Minibinder variants against a Planctomycetia RNA polymerase sigma-70 region 2 domain-containing protein

An arginine stands out at this site on the target, a sigma-70 region 2 domain-containing protein from Planctomycetia. It projects from a helix beside a hydrophobic patch, offering hydrogen bonds and a positive charge to a 93-residue minibinder.

Target sequence: MTVETSKSLLDRLRSRPDDQMSWRRFAGLYAPLIRRWLVGQGTPDADAEDLAQEILMVIFRELPGFDHNGRKGAFRTWIRTVTVNRLRGYWRSRRVGAVSGMEERLALLEAEDGEPGRAWDREHDEHVVAQVMKLVEPEFAPSTWRAFRRTVVDGLSAAEAAAELGLTPNAVLIAKSRVLRRLREEVRGLVP

Starting binder: MLKEMKKMMRKYVALQALIREAENLDELVEILEDFIYRYQDELKKLSEDEAIEVLEEMAERLTKSLMDDDKKIRKELKKEARKLVKKFFKELS

Here is the predicted structure of the unmutated complex.
Amino acid sequence: MTVETSKSLLDRLRSRPDDQMSWRRFAGLYAPLIRRWLVGQGTPDADAEDLAQEILMVIFRELPGFDHNGRKGAFRTWIRTVTVNRLRGYWRSRRVGAVSGMEERLALLEAEDGEPGRAWDREHDEHVVAQVMKLVEPEFAPSTWRAFRRTVVDGLSAAEAAAELGLTPNAVLIAKSRVLRRLREEVRGLVP
Amino acid sequence: MLKEMKKMMRKYVALQALIREAENLDELVEILEDFIYRYQDELKKLSEDEAIEVLEEMAERLTKSLMDDDKKIRKELKKEARKLVKKFFKELS
């Protein structure tokens, strides 16, 4: 009996490369984020759509060889690096009439302590958590999900949420714990 | 600017409550430090007093979310938040 262990999305993709469901979930999670980053760097919408798909294909091919070495944020940094490398290739291919200074801008995105890189990292973590919440919500009864949201997201005490929802405070705490455990498992490795 | 920064801080705290566990003051201080790092460009636009207000509210919210609103931890984390803000603005000069 082996499949019982909860696995993060990242762990599932690495251990079962042919898992179409997990790859569809991953692509749905990351495509909008990557597209937004590309448009933010001046890529036309149609090209940004194509580039985002190319970037996802690179991630698909290279993920089995990815090694975070235990570093927090290593995956997020790798996604940023893959994205910048594809942007670099894109702008090189448009050499005729290319905008001066693009390589300098791309280098700033790659810089560990650079302001543009920090903005992408912040957006990445916010986006990933928000999207994973949407993806796992159907796994829970509506009352369980409401208890979690009212406490963790909206800041009510367990007692306040219990009164509002017609539950005991203990039932609210159990619901909060169950949802948090599931979310943390799913995002493990994607966010620091 | 202050209102917008508080909205960003509240979103960040909710994010941290979703993805982290904290067992002691030092771990909460790390979260404050991460916020300052991630939002340094926005924090630079505030006065020192405004940034203190933001991070003291952040300390209250983190303690409520992660440490069962322990009053001793809340008091100490607010002190640490003030220190971190003062250090941040000193290093800008």
């Amino acid at each position: 009996m082996t499949v019982e262990t909860s696995k993060s999305l990242l762990d599932r993709l690495r251990s079962r490369p042919d898992d179409q469901m997990s790859w569809r979930r991953f692509a749905g999670l990351y495509a909008p984020l990557i597209r937004r980053w590309l448009v933010g760097q001046g890529t036309p919408d149609a090209d940004a759509e194509d580039l985002a798909q190319e970037i996802l294909m690179v991630i698909f091919r290279e993920l089995p060889g990815f090694d975070h070495n235990g570093r927090k944020g290593a995956f997020r940094t790798w996604i940023r690096t893959v994205t910048v490398n594809r942007l670099r290739g894109y702008w090189r291919s448009r050499r005729v009439g290319a905008v001066s200074g693009m390589e300098e801008r791309l280098a700033l995105l790659e810089a560990e302590d650079g302001e543009p890189g920090r903005a992408w990292d912040r957006e990445h973590d916010e986006h990933v958590v928000a999207q994973v919440m949407k993806l796992v919500e159907p796994e829970f009864a509506p009352s369980t999900w409401r208890a979690f949201r009212r406490t963790v997201v909206d800041g009510l005490s367990a007692a306040e949420a219990a009164a509002e929802l017609g539950l005991t405070p203990n039932a609210v705490l159990i619901a909060k714990s169950r949802v948090l455990r599931r979310l943390r498992e799913e995002v493990r490795g994607l966010v620091p | 600017m202050l209102k917008e920064m508080k909205k960003m801080m509240r979103k960040y705290v909710a994010l941290q409550a979703l993805i982290r566990e904290a067992e002691n003051l030092d771990e909460l201080v790390e979260i404050l430090e991460d916020f300052i790092y991630r939002y340094q460009d926005e924090l630079k636009k505030l006065s020192e007093d405004e940034a203190i207000e933001v991070l003291e509210e952040m300390a209250e919210r983190l303690t409520k979310s992660l440490m069962d609103d322990d009053k001793k931890i809340r008091k100490e984390l607010k002190k640490e938040a003030r220190k971190l803000v003062k250090k941040f603005f000193k290093e800008l000069s």

This residue, target Arg184, initially hydrogen-bonds to the binder's backbone at Ala17, Leu18 and Arg20, where helix 1 ends. Binder helix 2 forms salt bridges with target Arg118 and Arg122. All structures and binding outcomes here are computational estimates, and none has been measured. Each mutant carries swaps made in the best binder so far, called the reference.

Mutant 1. Lys64Ser and its predicted consequence for complex formation: little difference. Lysine and serine at this helix 3 position both hydrogen-bond to the backbone of target Gly155, which may be why the shorter polar side chain suffices. The starting binder remains the reference.

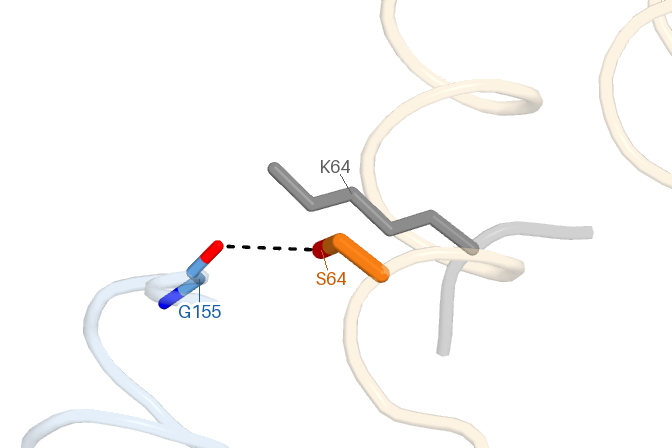
Lys64Ser beside target Gly155, with the old side chain gray, the new one orange and the target's residues blue. In every panel, a dashed line is a polar contact in that particular model; some don't hold up in repeat predictions, and the text doesn't count them.

Mutant 2. Next to the reference, the Leu18Val variant is predicted to bind far better. Leucine in helix 1 packs against target Val129, Met133, Phe148 and Val152. Valine trades target Met133 and Val152 for Leu180 and Leu183, keeping the backbone bond to Arg184. A compact side chain, branched at its beta carbon, seems to fit this hydrophobic patch better. This mutant becomes the reference.

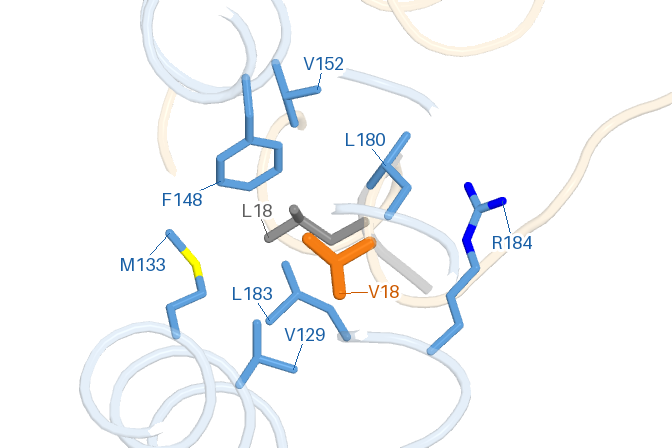
Leu18Val among target Val129, Met133, Phe148, Val152, Leu180 and Leu183.

Mutant 3. Assessed for binding, Lys64Gln + Asp69Leu is computed to be weaker than the reference, where Lys64 now forms a salt bridge with target Glu160. Neutral glutamine instead makes a backbone hydrogen bond to target Lys176. In the following loop, Asp69 grazes target Ser157, while leucine finds no lasting partner. The lost charge pair is a plausible cost, but either swap could be responsible.

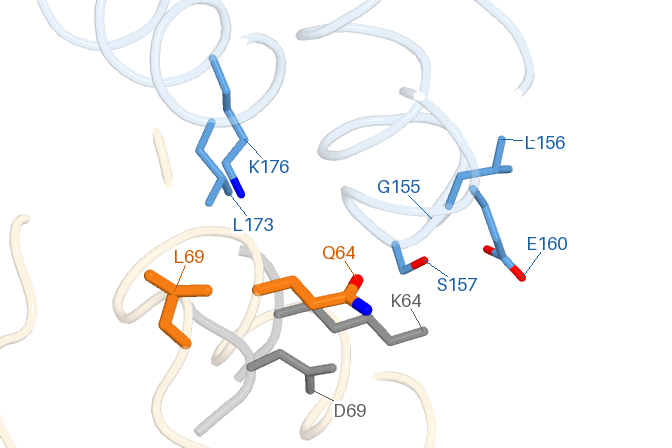
Lys64Gln + Asp69Leu near target Ser157, Glu160 and Lys176.

Mutant 4. The Ala17Ser + Arg20Lys variant should bind about as well as the reference, by prediction. Both positions keep their bonds to target Arg184, probably because these use the backbone. Lys20 lies near the like charge of target Lys72, with no evident net penalty.

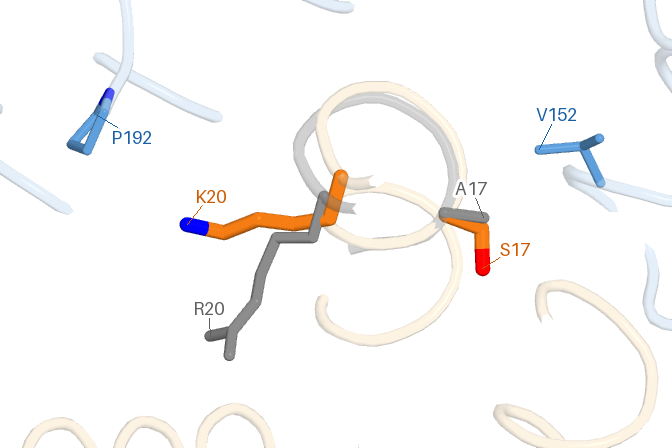
Ala17Ser + Arg20Lys with target Val152 and Pro192.

Mutant 5. When Tyr39Asn is introduced into the reference, predicted binding holds steady. The helix 2 tyrosine only brushes target Glu126, and asparagine makes no stable contact, so the ring appears to contribute little in this design.

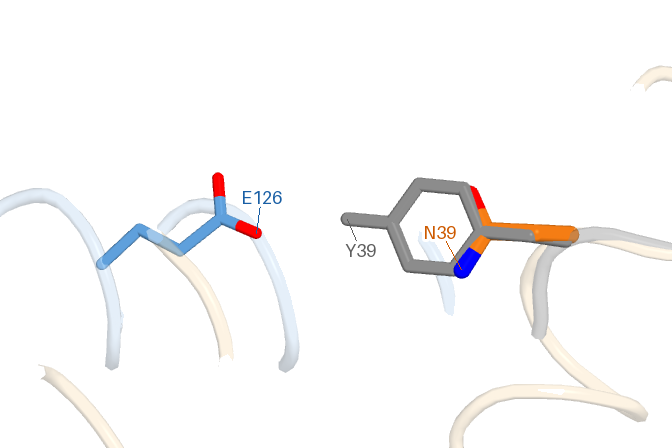
Tyr39Asn beside target Glu126.

Mutant 6. Consider Ala17Asp, which worsens modelled binding. Aspartate retains the backbone bond to target Arg184, adds a salt bridge to it and rests against target Val152. These gains do not explain the decline. Binder Arg20 now approaches target Lys72, and that repulsion, or the cost of stripping water from the aspartate, may outweigh them.

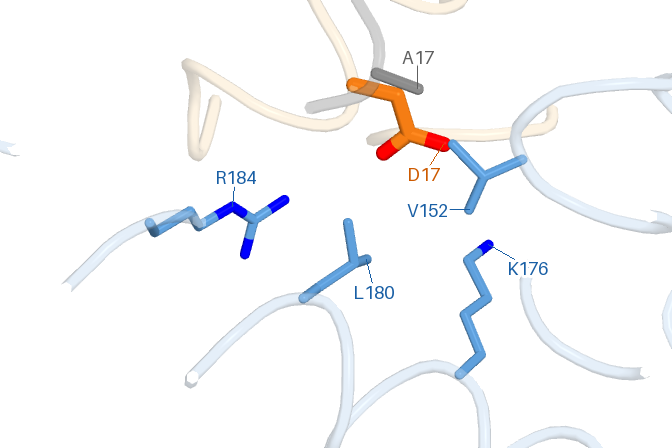
Ala17Asp with target Val152, Lys176, Leu180 and Arg184.

Mutant 7. Val18Leu + Val85Ile and its predicted consequence for complex formation: a large loss. Leucine returns to target Met133 and Val152 and leaves Leu180 and Leu183. Position 85, in binder helix 4, has no steady target contact with either side chain. As the result mirrors mutant 2, position 18 is the likely cause.

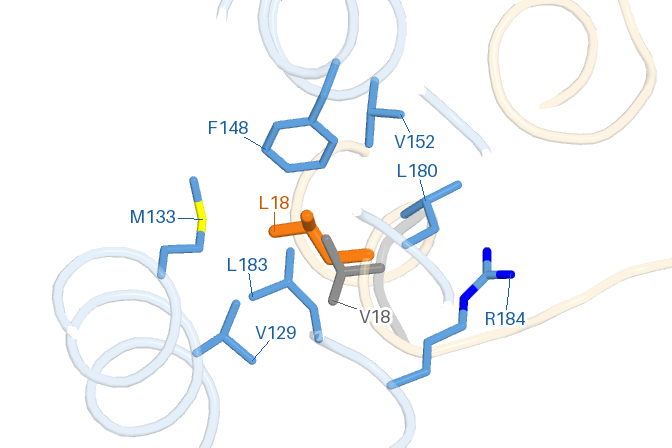
Val18Leu among target Met133, Val152, Leu180 and Leu183.

Mutant 8. Compared with the reference, Arg20Pro + Asp69Leu is expected to bind worse. Proline loses the backbone bond from position 20 to target Arg184, perhaps because its ring restricts the loop, and binder Ile19 exchanges target Val129 for Pro192. Leu69 again gives up a light touch on target Ser157, so the blame cannot go to proline alone.

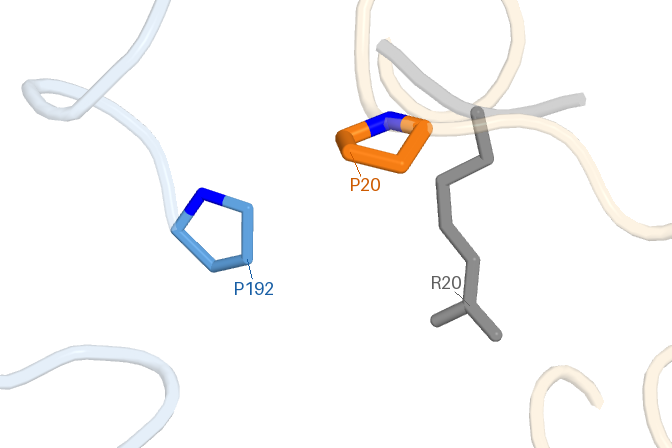
Arg20Pro near target Pro192, with the old binder laid onto the new pose.

Mutant 9. For Ile19Arg + Glu21Ala, computed binding is about as strong as the reference's. Ile19 lies against target Val129 and Val191. Arginine keeps only the latter, nears target Lys72, and adds packing and a hydrogen bond at target Pro192. Ala21 loses the loop's salt bridge to target Arg184. The gains and losses may cancel, or each may be small.

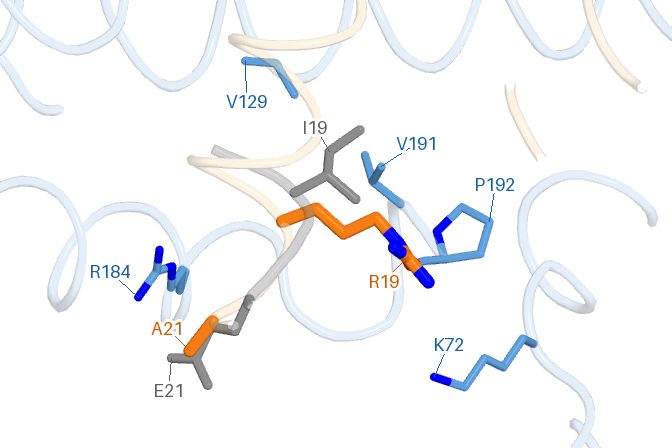
Ile19Arg + Glu21Ala with target Lys72, Val129, Arg184, Val191 and Pro192.

Mutant 10. The Val18Ile + Asp68Val variant is expected to bind about as tightly as the reference. Isoleucine keeps target Val129, Phe148, Leu183 and the backbone bond to Arg184, exchanging Leu180 for Met133. It is beta-branched like valine, which suggests that shape matters more than size here. Binder loop position 68 loses only a faint contact with target Leu173.

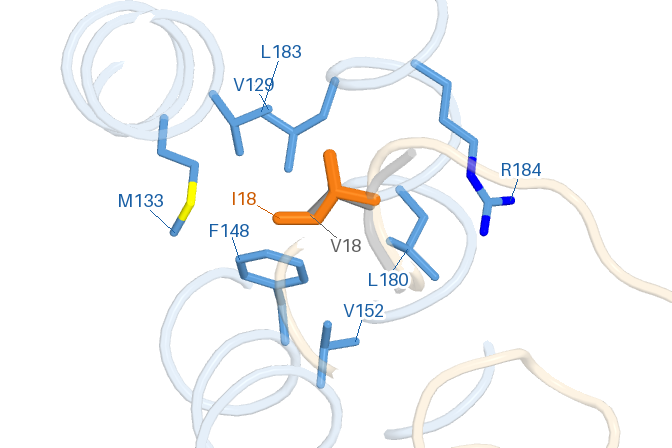
Val18Ile among target Val129, Met133, Phe148, Leu180 and Leu183.

Mutant 11. With Leu15Phe + Ile19Val introduced, modelled binding stays level. At position 15, phenylalanine keeps target Asp125 and Val129 and reaches Val191 in place of Glu126. The smaller Val19 holds target Val191 but releases Val129. This stretch of binder helix 1 seems to tolerate redistributed hydrophobic bulk.

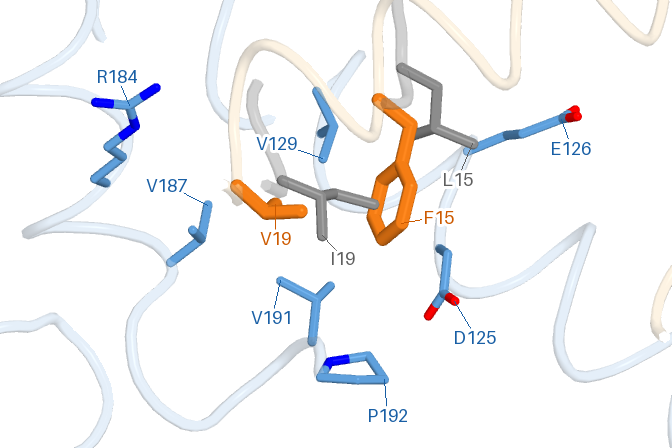
Leu15Phe + Ile19Val against target Asp125, Glu126, Val129 and Val191.

Mutant 12. Consider Val18Leu + Lys64Ala, which greatly weakens predicted binding. Alanine cannot form the salt bridge with target Glu160. Leucine this time keeps all of valine's partners and adds target Met133, so merely reaching target Leu180 and Leu183 appears insufficient. Mutants 2 and 7 point to leucine's shape, though the lost charge may contribute.

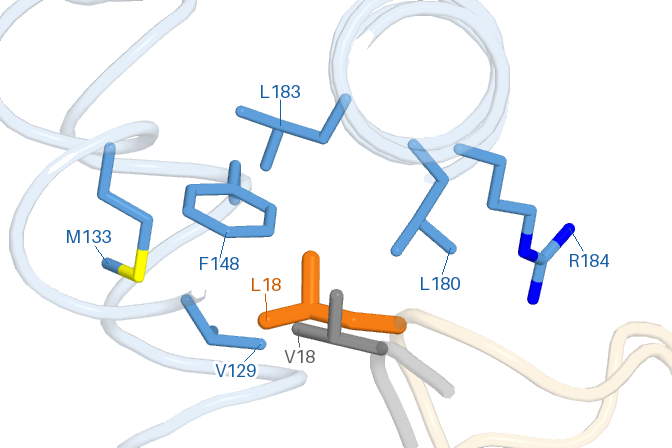
Val18Leu with target Val129, Met133, Phe148, Leu180 and Leu183.

Mutant 13. Leu66Tyr + Arg74Thr and its predicted consequence for complex formation: a gain. Leu66 in helix 3 grazes target Arg184, whereas tyrosine has no persistent target contact, and position 74 in helix 4 has none before or after. Elsewhere, binder Gln40 settles against target Arg118 and binder Ile19 leaves target Val129. The contacts offer no clear explanation. Both swaps enter the reference.

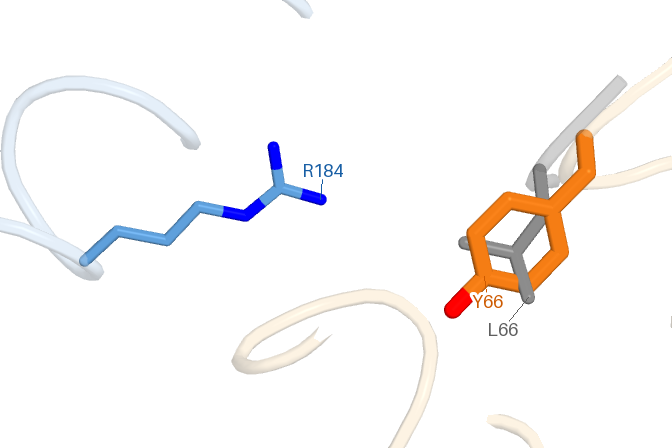
Leu66Tyr near target Arg184.

Mutant 14. Next to the new reference, Tyr37Phe + Asp68Leu is modelled to bind worse. Phenylalanine in helix 2 still lies against target Arg118 but lacks the hydroxyl, and the hydrogen bond to target Asp113 disappears. Position 68 loses a slight contact with target Ala158, and binder Lys64 loses its salt bridge to target Glu160. Either polar loss could matter.

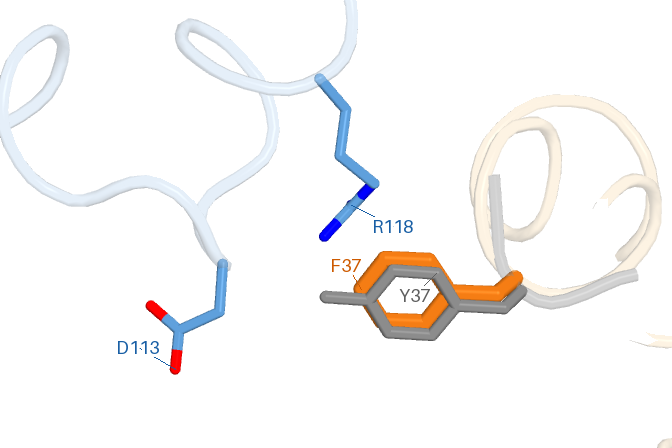
Tyr37Phe beside target Asp113 and Arg118.

Mutant 15. Assessed for binding, Leu15Thr + Ser65Ile is computed to be stronger than the reference. Threonine keeps leucine's contacts with target Asp125 and Val129 and adds Glu126, and its small polar side chain may suit this acidic edge. Ile65 in helix 3 retains serine's backbone bond to target Lys176 and adds hydrophobic contact with target Val152. The gain comes although binder Lys11 loses its salt bridge to target Glu126 and binder Tyr37 its bond to target Asp113. Neither swap is tested alone, and both are carried forward.

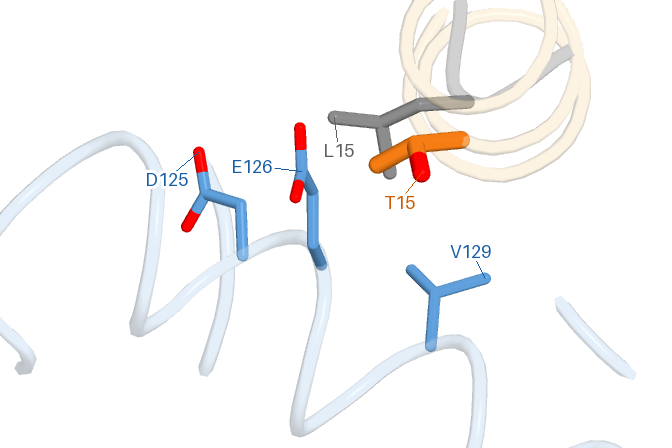
Leu15Thr against target Asp125, Glu126 and Val129.

Mutant 16. The Val18Gln + Glu21Gln variant should, by prediction, bind less tightly than the reference. Gln18 keeps target Val129 and Leu183 and adds Phe148, but brings an amide into hydrophobic surroundings. Target Arg184 loses both its backbone bond with binder position 18 and its salt bridge with position 21. Since mutant 9 tolerates losing that bridge, position 18 is the likelier cause.

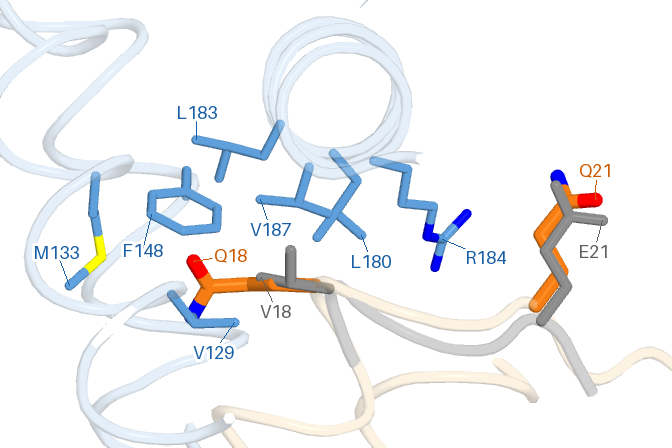
Val18Gln + Glu21Gln with target Val129, Phe148, Leu183 and Arg184.

Mutant 17. When Val18Glu + Tyr37Ala is introduced, predicted binding declines sharply. Glutamate sits among target Val129, Met133, Phe148 and Leu183 and lacks valine's backbone bond to target Arg184. Alanine scarcely reaches target Arg118, where the tyrosine rests in the reference. Burying a charge and removing the ring are both plausible costs.

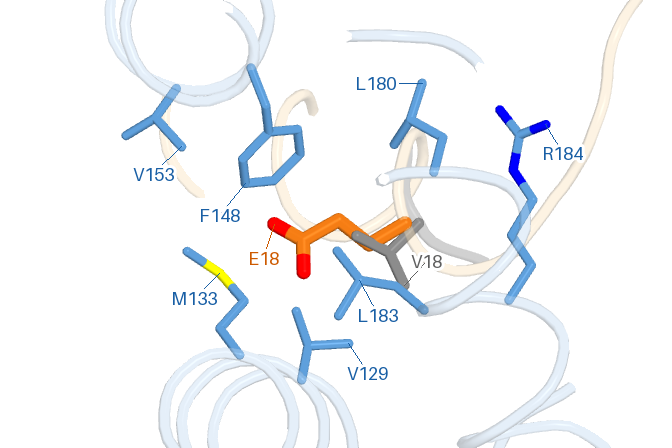
Val18Glu among target Val129, Met133, Phe148, Leu183 and Arg184.

The best design overall is mutant 15, which differs from the start by Leu15Thr + Leu18Val + Ser65Ile + Leu66Tyr + Arg74Thr. It is predicted to bind far better than the start, with a confidently modelled interface.

Final binder: MLKEMKKMMRKYVATQAVIREAENLDELVEILEDFIYRYQDELKKLSEDEAIEVLEEMAERLTKIYMDDDKKITKELKKEARKLVKKFFKELS

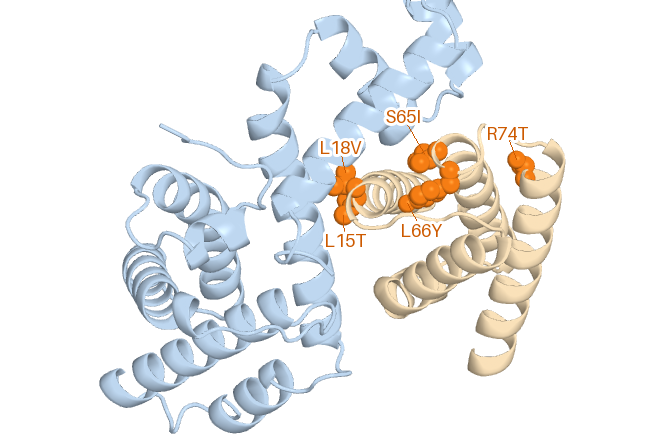
The final complex, with the target pale blue, the binder pale orange and side chains that differ from the start as orange spheres.

The predictions favor, above all, a beta-branched hydrophobic residue at binder position 18, valine or apparently isoleucine, facing target Val129 and Leu183. Around it, the binder backbone at 17, 18 and 20 holds target Arg184, with small, neutral alanine or serine at 17. In helix 2, the favored design rests Tyr37 on target Arg118 and pairs binder Asp41 and Glu42, neither of them varied, with target Arg118 and Arg122. Binder Lys64 meets target Glu160, although serine serves equally well in the starting design. Binder Thr15 with Ile65, and Tyr66 with Thr74, are supported only as pairs, while positions 19, 21 and 39 tolerate some change.

The predictions disfavor leucine at binder position 18 and aspartate at 17. On the less certain evidence of paired swaps, they also argue against glutamine or glutamate at 18, proline at 20, leucine at 68 or 69, and giving up Tyr37 or the salt bridge from Lys64.